The target is a TOBE domain protein from Sulfurimonas, and the sequence shown may cover just one domain of it.

Target sequence: MSHIIAQVQEIQSVQNLNILSFTCKDIALKMMSLDLNDTITKDSQVMLTCKPTAIAIGKNIQGELSYANQLHVTIVSLEVGQLLCALKLQFKEFVLESIITTDSQKRMQLQAGDEVTALIKSSDLSIKEVL

The binder is a 94-residue minibinder with this starting sequence: GAEAFLKVVNKKYKKYAEKIVEAAENSVDSEEVIEDFFERFEEAAEENDGFEELDALFDAALETLKELAEDYPELGKNIAKAMDLVILIKMQAN

This is the structural model for those sequences.
């Protein structure tokens, strides 16, 4: 499972809407949640997770993207089927996994060793557990 | 064979291992290559104590299929279909 360890820096709330910012190895991360556990506060250490199908890959991005989490990663490996491609990505000391279509893998010419951007919406990050 | 491999896999992942076996058998129409798949996959299971984590099971299956595609390039399309099915099983497992 793909896990990132991060520390809560700020929580902004309106009713059940919560926008959290985190720091992971000096990289800022953002999460939007409609059901934040009351035990989570500033400075909490948490394990973050994201479904592999929710991690998009950007290469040679021009312009701006609304993805709040844009992580510089290296492709460690790929497993290429006819329709689907599973990627393992290195982000700092963590390994993430992304599943994309093979059409995208071929069009973008993704290979092991490529440095790319992992794109994760704030609504696609989740807290798996408090450490 | 398949039965021998399934006995080596951690019991809690047997359901997923059975789905992987079915995916390979439904995609690759060579009995020789299917037996080679099971031999390699069983060896990986033995080297990894039957896989203590579910992700390790999927990683071993996909790596084994990748090796088979290199060794049996004439079955590359069939093996690529097997890879799709294994990735799909993984997506459904979370």
């Amino acid at each position: 499972m793909s896990h990132i360890i991060a520390q809560v820096q700020e929580i902004q709330s309106v009713q059940n809407l919560n926008i959290l910012s985190f720091t992971c190895k000096d990289i800022a991360l953002k999460m939007m949640s409609l059901d934040l556990n009351d035990t989570i506060t500033k400075d909490s250490q948490v394990m973050l997770t994201c479904k592999p199908t929710a991690i998009a890959i950007g290469k040679n991005i021009q312009g701006e993207l609304s993805y709040a989490n844009q992580l510089h990663v290296t492709i460690v490996s790929l497993e290429v089927g006819q329709l689907l491609c599973a990627l393992k990505l290195q982000f700092k000391e963590f390994v993430l996994e992304s599943i994309i279509t093979t059409d995208s893998q071929k069009r973008m010419q993704l290979q092991a060793g490529d440095e790319v951007t992992a794109l994760i919406k704030s609504s696609d990050l989740s807290i798996k557990e408090v450490l | 064979g398949a039965e021998a491999f399934l006995k080596v896999v951690n019991k809690k992942y047997k359901k997923y291992a059975e789905k992987i076996v079915e995916a390979a058998e439904n995609s690759v129409d060579s009995e020789e290559v299917i037996e080679d798949f099971f031999e390699r996959f069983e060896e990986a299971a033995e080297e990894n104590d039957g896989f203590e984590e579910l992700d390790a099971l999927f990683d071993a299956a996909l790596e084994t299929l990748k090796e088979l595609a290199e060794d049996y390039p004439e079955l590359g399309k069939n093996i690529a279909k097997a890879m799709d099915l294994v990735i799909l099983i993984k997506m459904q497992a979370n």

The site centres on target residues L78 to K88, which run from a strand through a loop (G81, Q82, L83) into another strand. E97, I99, P52, T53 and M1 also contribute. The binder faces this surface with helices 4 and 5.

All structures and outcomes here are computed rather than measured, so any effect on binding may be mistaken. Each design mutates the template, meaning the best design so far, and is compared with it. Mutations always refer to the binder.

## Design 1: I87F

I87, on binder helix 5, rests against target L84, A86 and I99. With phenylalanine here, the design is expected to be a weaker binder. It has no reliable pose to inspect, but a rigid ring may fit this hydrophobic patch poorly.

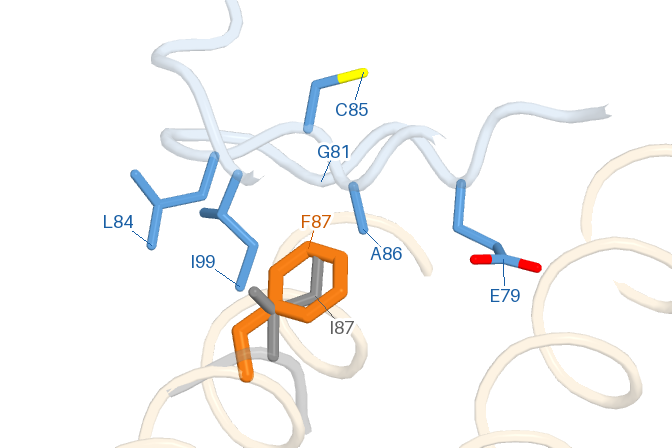
I87F near target L84, A86 and I99, with the old side chain gray, the new one orange and target residues blue. The close-ups each come from a single predicted structure, whose polar contacts are dashed; the description keeps to bonds found in a majority of the models.

## Design 2: D84Y

Binder D84, also on helix 5, lies against the target's G81–L83 loop and hydrogen-bonds to the backbone of Q82, L83 and L84. Tyrosine is predicted to impair binding severely, and the binder's placement becomes uncertain. A carboxylate can accept hydrogen bonds from a run of backbone NH groups, which a bulky phenol probably cannot reproduce.

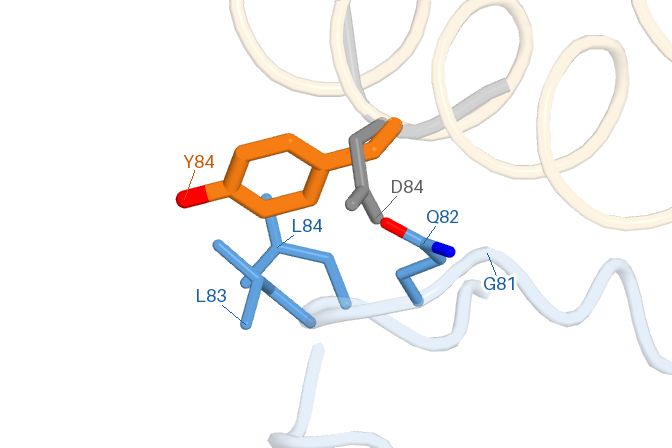
D84Y laid onto the earlier design's pose, beside target G81 to L84.

## Design 3: D84R

Arginine now replaces the same loop-binding aspartate. The modelled interface deteriorates sharply, with no dependable pose. Arginine is long, positive and a hydrogen-bond donor, so it is probably a poor partner for backbone NH groups.

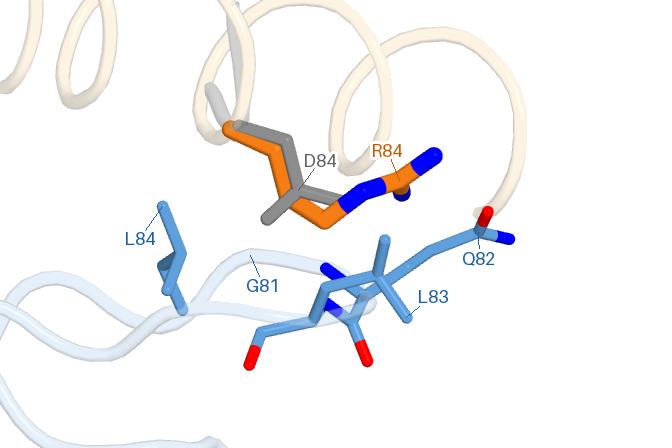
D84R laid onto the earlier design's pose, next to target G81 to L84.

## Design 4: K66Y

K66, on binder helix 4, only grazes target L78 and E79. Tyrosine is expected to hurt. No clear binding arrangement emerges, so contacts cannot explain the result, though losing a positive charge near the acidic E79 may matter.

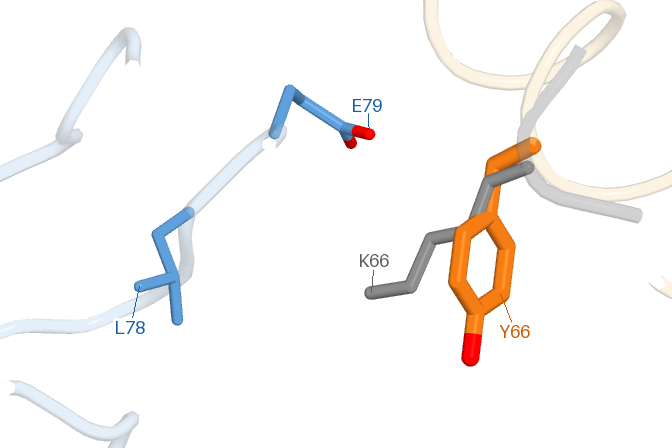
K66Y beside target L78 and E79.

## Design 5: D55G

D55, on binder helix 4, hydrogen-bonds to the backbone of target M1. Glycine leaves predicted binding about the same. G55 makes no lasting contact with the target, which suggests that this bond at the end of the target chain contributes little. The mutation is not kept.

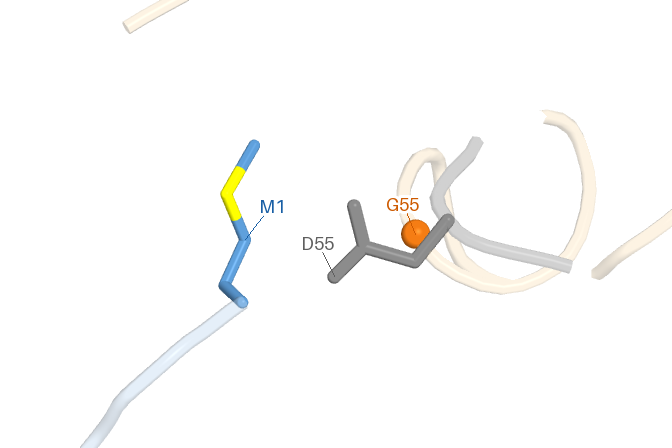
D55G near target M1.

## Design 6: D84E

Glutamate keeps the charge of binder D84, the residue bonded to the target loop's backbone, and adds one methylene. This design is expected to be a much weaker binder, and its pose is unresolved. Together with tyrosine and arginine, it suggests that the loop needs a carboxylate at just aspartate's reach.

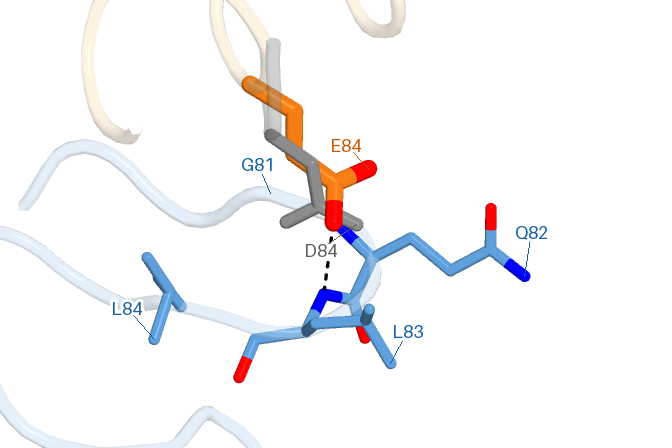
D84E against target G81, Q82, L83 and L84.

## Design 7: K66R and I87R

Two arginines enter, replacing binder K66 at the fringe of target L78 and E79, and binder I87 on target L84, A86 and I99. The pair is predicted to impair binding greatly, and the binder cannot be placed with confidence. Burying a charge on the hydrophobic patch is a plausible cause, but this design does not separate the mutations.

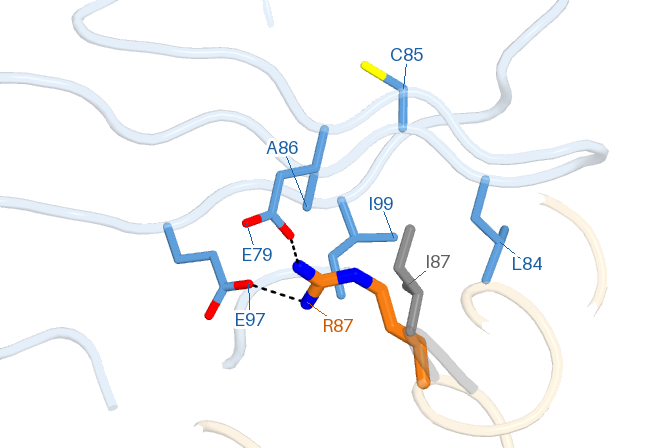
I87R among target L84, A86, E97 and I99.

## Design 8: I87S

Serine shortens binder I87, which covers target L84, A86 and I99. The modelled interface deteriorates badly and yields no trustworthy pose. A small polar side chain probably leaves the patch unfilled, whereas phenylalanine may have offered the wrong shape.

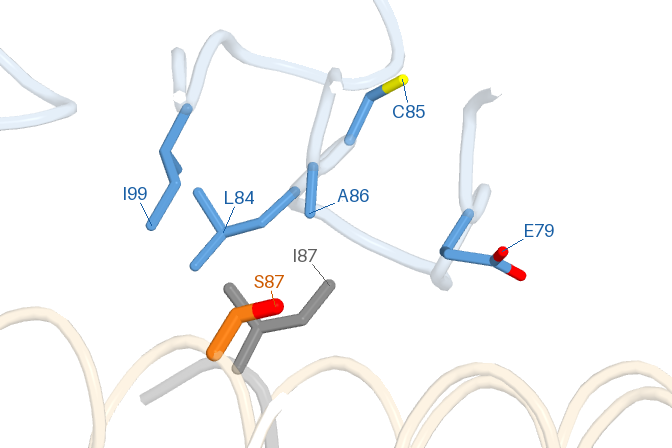
I87S facing target L84, A86 and I99.

## Design 9: K14A

K14 sits on binder helix 2 and has no persistent target contact. Alanine is expected to make little difference. It too stays clear of the target, consistent with a position outside the interface. The starting design remains the template.

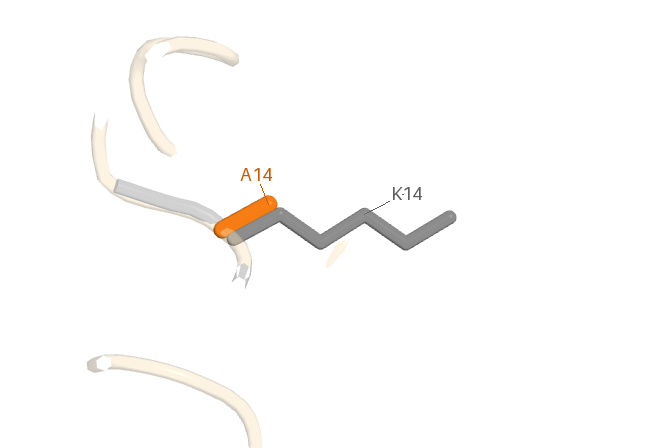
K14A, with no target residue close enough to be drawn.

## Design 10: V33A and K66R

V33, on binder helix 3, makes no steady target contact, while binder K66 brushes target L78 and E79. Together the mutations are expected to help, and both enter the template.

R66 now lies against target E79 and forms a salt bridge with it, and binder E63 no longer sits close to that like-charged residue. A33 remains out of contact. The salt bridge is the likelier explanation, although an indirect effect of V33A cannot be excluded. The result also points toward I87R as the problem in design 7.

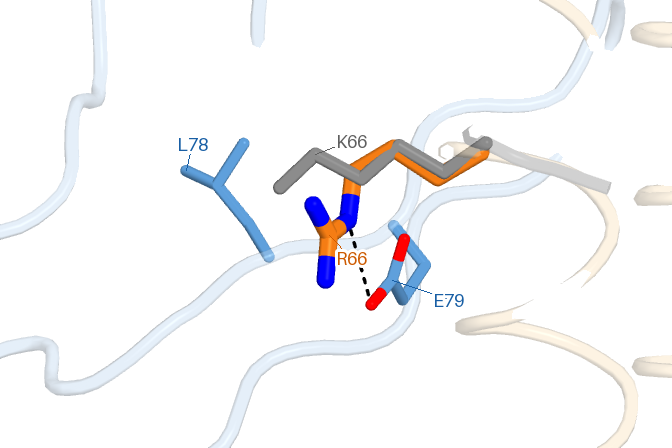
K66R beside target L78 and E79.

## Design 11: M83K

Binder M83, on helix 5, leans on target E79. With lysine, the design is expected to be a stronger binder, and it becomes the template. K83 forms a salt bridge with target E79 and contacts G81. A charged partner probably suits the glutamate better than methionine does, and E79 is now held from both binder helices.

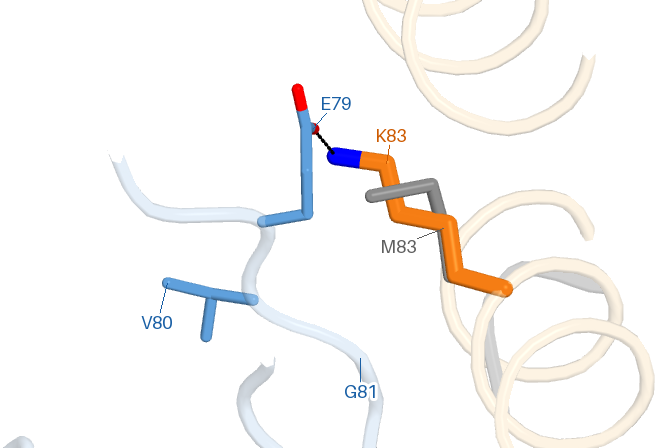
M83K near target E79, V80 and G81.

## Design 12: R66N

Asparagine replaces binder R66, which contacts and salt-bridges target E79. The mutation is predicted to impair binding.

N66 still hydrogen-bonds to E79, and other contacts shift: binder K83 gains a bond to the backbone of target V80, while binder A80 leaves target G81. A short, neutral amide apparently cannot replace arginine's charge and reach, which supports a role for R66 in design 10.

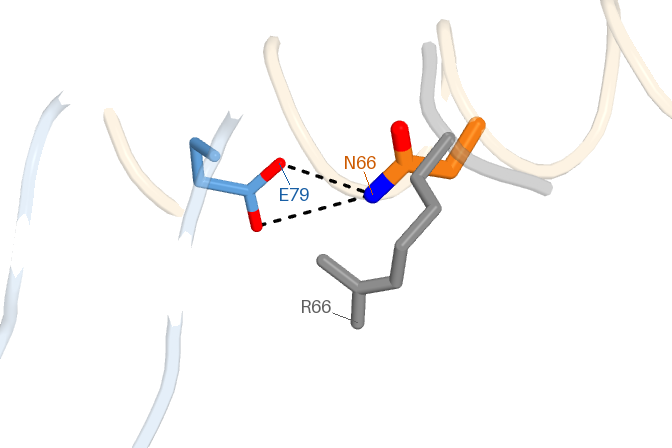
R66N next to target E79.

## Design 13: D55F

In the current template, binder D55 bonds to the backbone of target M1 and lies near the like-charged target E97. Phenylalanine is expected to hurt considerably, and no convincing pose is found. Since glycine was tolerated in an earlier template, the added hydrophobic bulk is a more likely cause than the lost hydrogen bond.

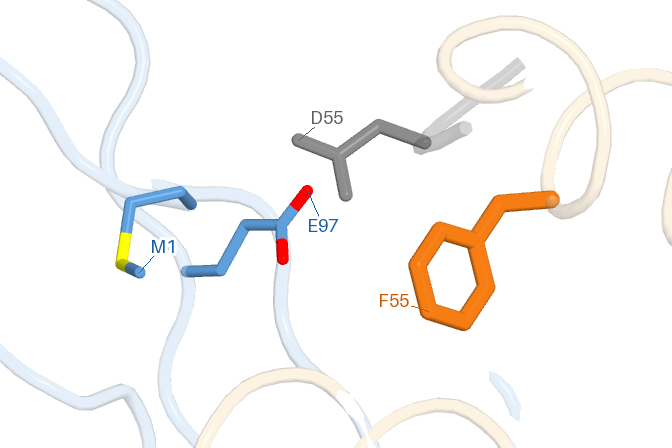
D55F laid onto the earlier design's pose, near target M1 and E97.

## Design 14: R66N and N94G

Binder R66, salt-bridged to target E79, again becomes asparagine. Glycine also replaces the binder's last residue, N94, which lightly touches target M1 and P52. The modelled interface deteriorates. N66 keeps a hydrogen bond to E79, and G94 has no steady contact. R66N alone gave a similar outcome, so the lost salt bridge may be explanation enough.

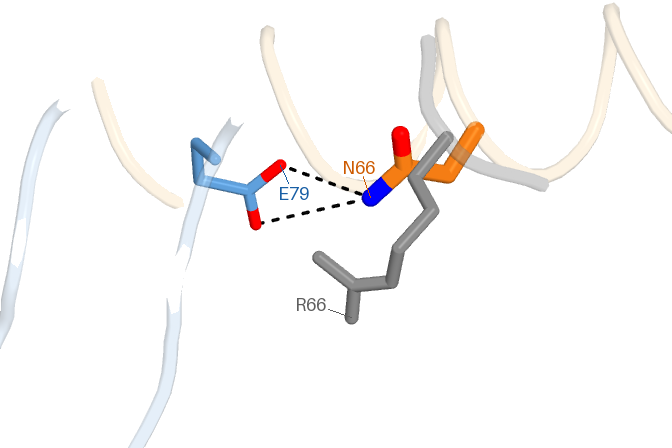
R66N, from the double mutant, beside target E79.

## Design 15: K77R and K83I

Both positions are on binder helix 5. K77 skims target Q82, and K83 salt-bridges target E79 and touches G81. The double mutant is expected to be a weaker binder, so neither mutation is kept.

R77 hydrogen-bonds to target Q82 through backbone, and I83 packs against target E79, V80 and G81 without a salt bridge. The effects are not isolated, but losing that charge pair would fit the earlier preference for lysine over methionine.

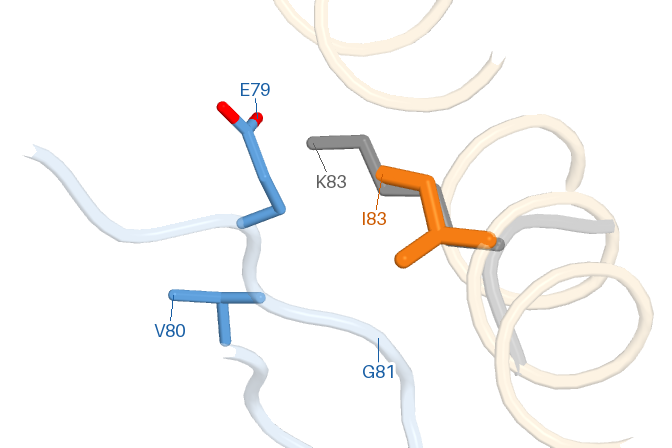
K83I against target E79, V80 and G81.

## Design 16: I87M

Methionine replaces binder I87 over target L84, A86 and I99. This is predicted to improve binding, and the mutation is kept. M87 retains those contacts and also reaches target C85. Its flexible, unbranched, nonpolar side chain probably follows the surface better than isoleucine or a rigid ring, while covering more of it than serine.

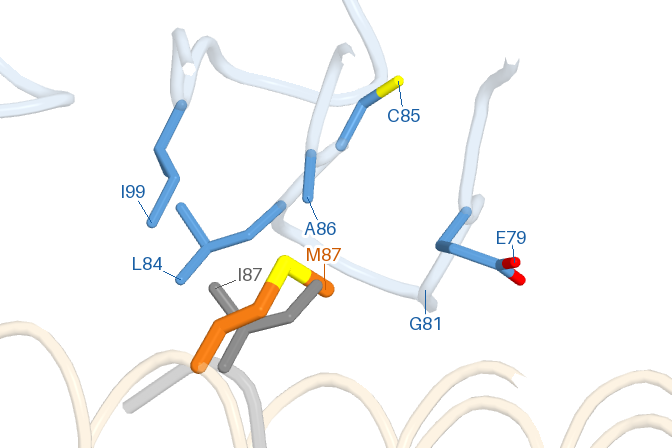
M87 replacing I87 in the I87M mutation, near target L84, C85, A86 and I99.

## The final design and what the target wants

Design 16 is the best overall, carrying V33A, K66R, M83K and I87M. It is expected to be a much stronger binder than the starting design, and its interface is modelled with confidence.

Final sequence: GAEAFLKVVNKKYKKYAEKIVEAAENSVDSEEAIEDFFERFEEAAEENDGFEELDALFDAALETLRELAEDYPELGKNIAKAKDLVMLIKMQAN

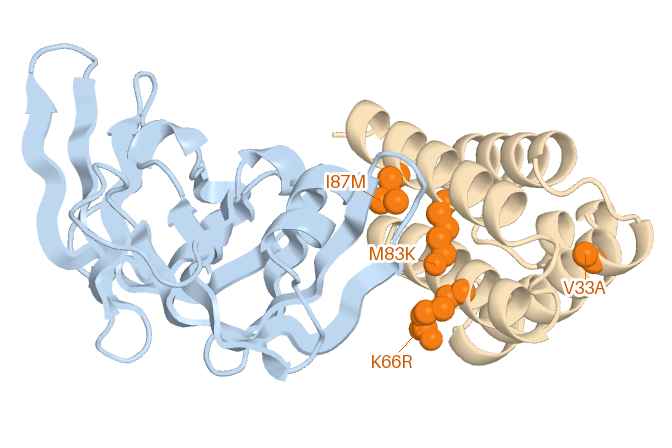
The whole final complex, with the target pale blue, the binder pale orange and side chains that differ from the start as orange spheres.

The predictions favor three features. The first is aspartate at binder position 84, bonded to the backbone of target Q82, L83 and L84. The second is a flexible hydrophobic side chain at binder position 87, with methionine the best of those tried, covering target L84, C85, A86 and I99. The third is positive charge around target E79, supplied by binder R66 and K83.

Binder D59 and K90 also form salt bridges with target K88 and E97 respectively, and binder M91 rests on target T53 and I99, but these positions remain untested.

The predictions argue against replacing binder D84, even with glutamate, and against aromatic, small polar or probably charged residues at binder position 87. They also disfavor neutral residues at binder positions 66 and 83. Binder position 55 appears able to lose its side chain, but a bulky aromatic there is best avoided.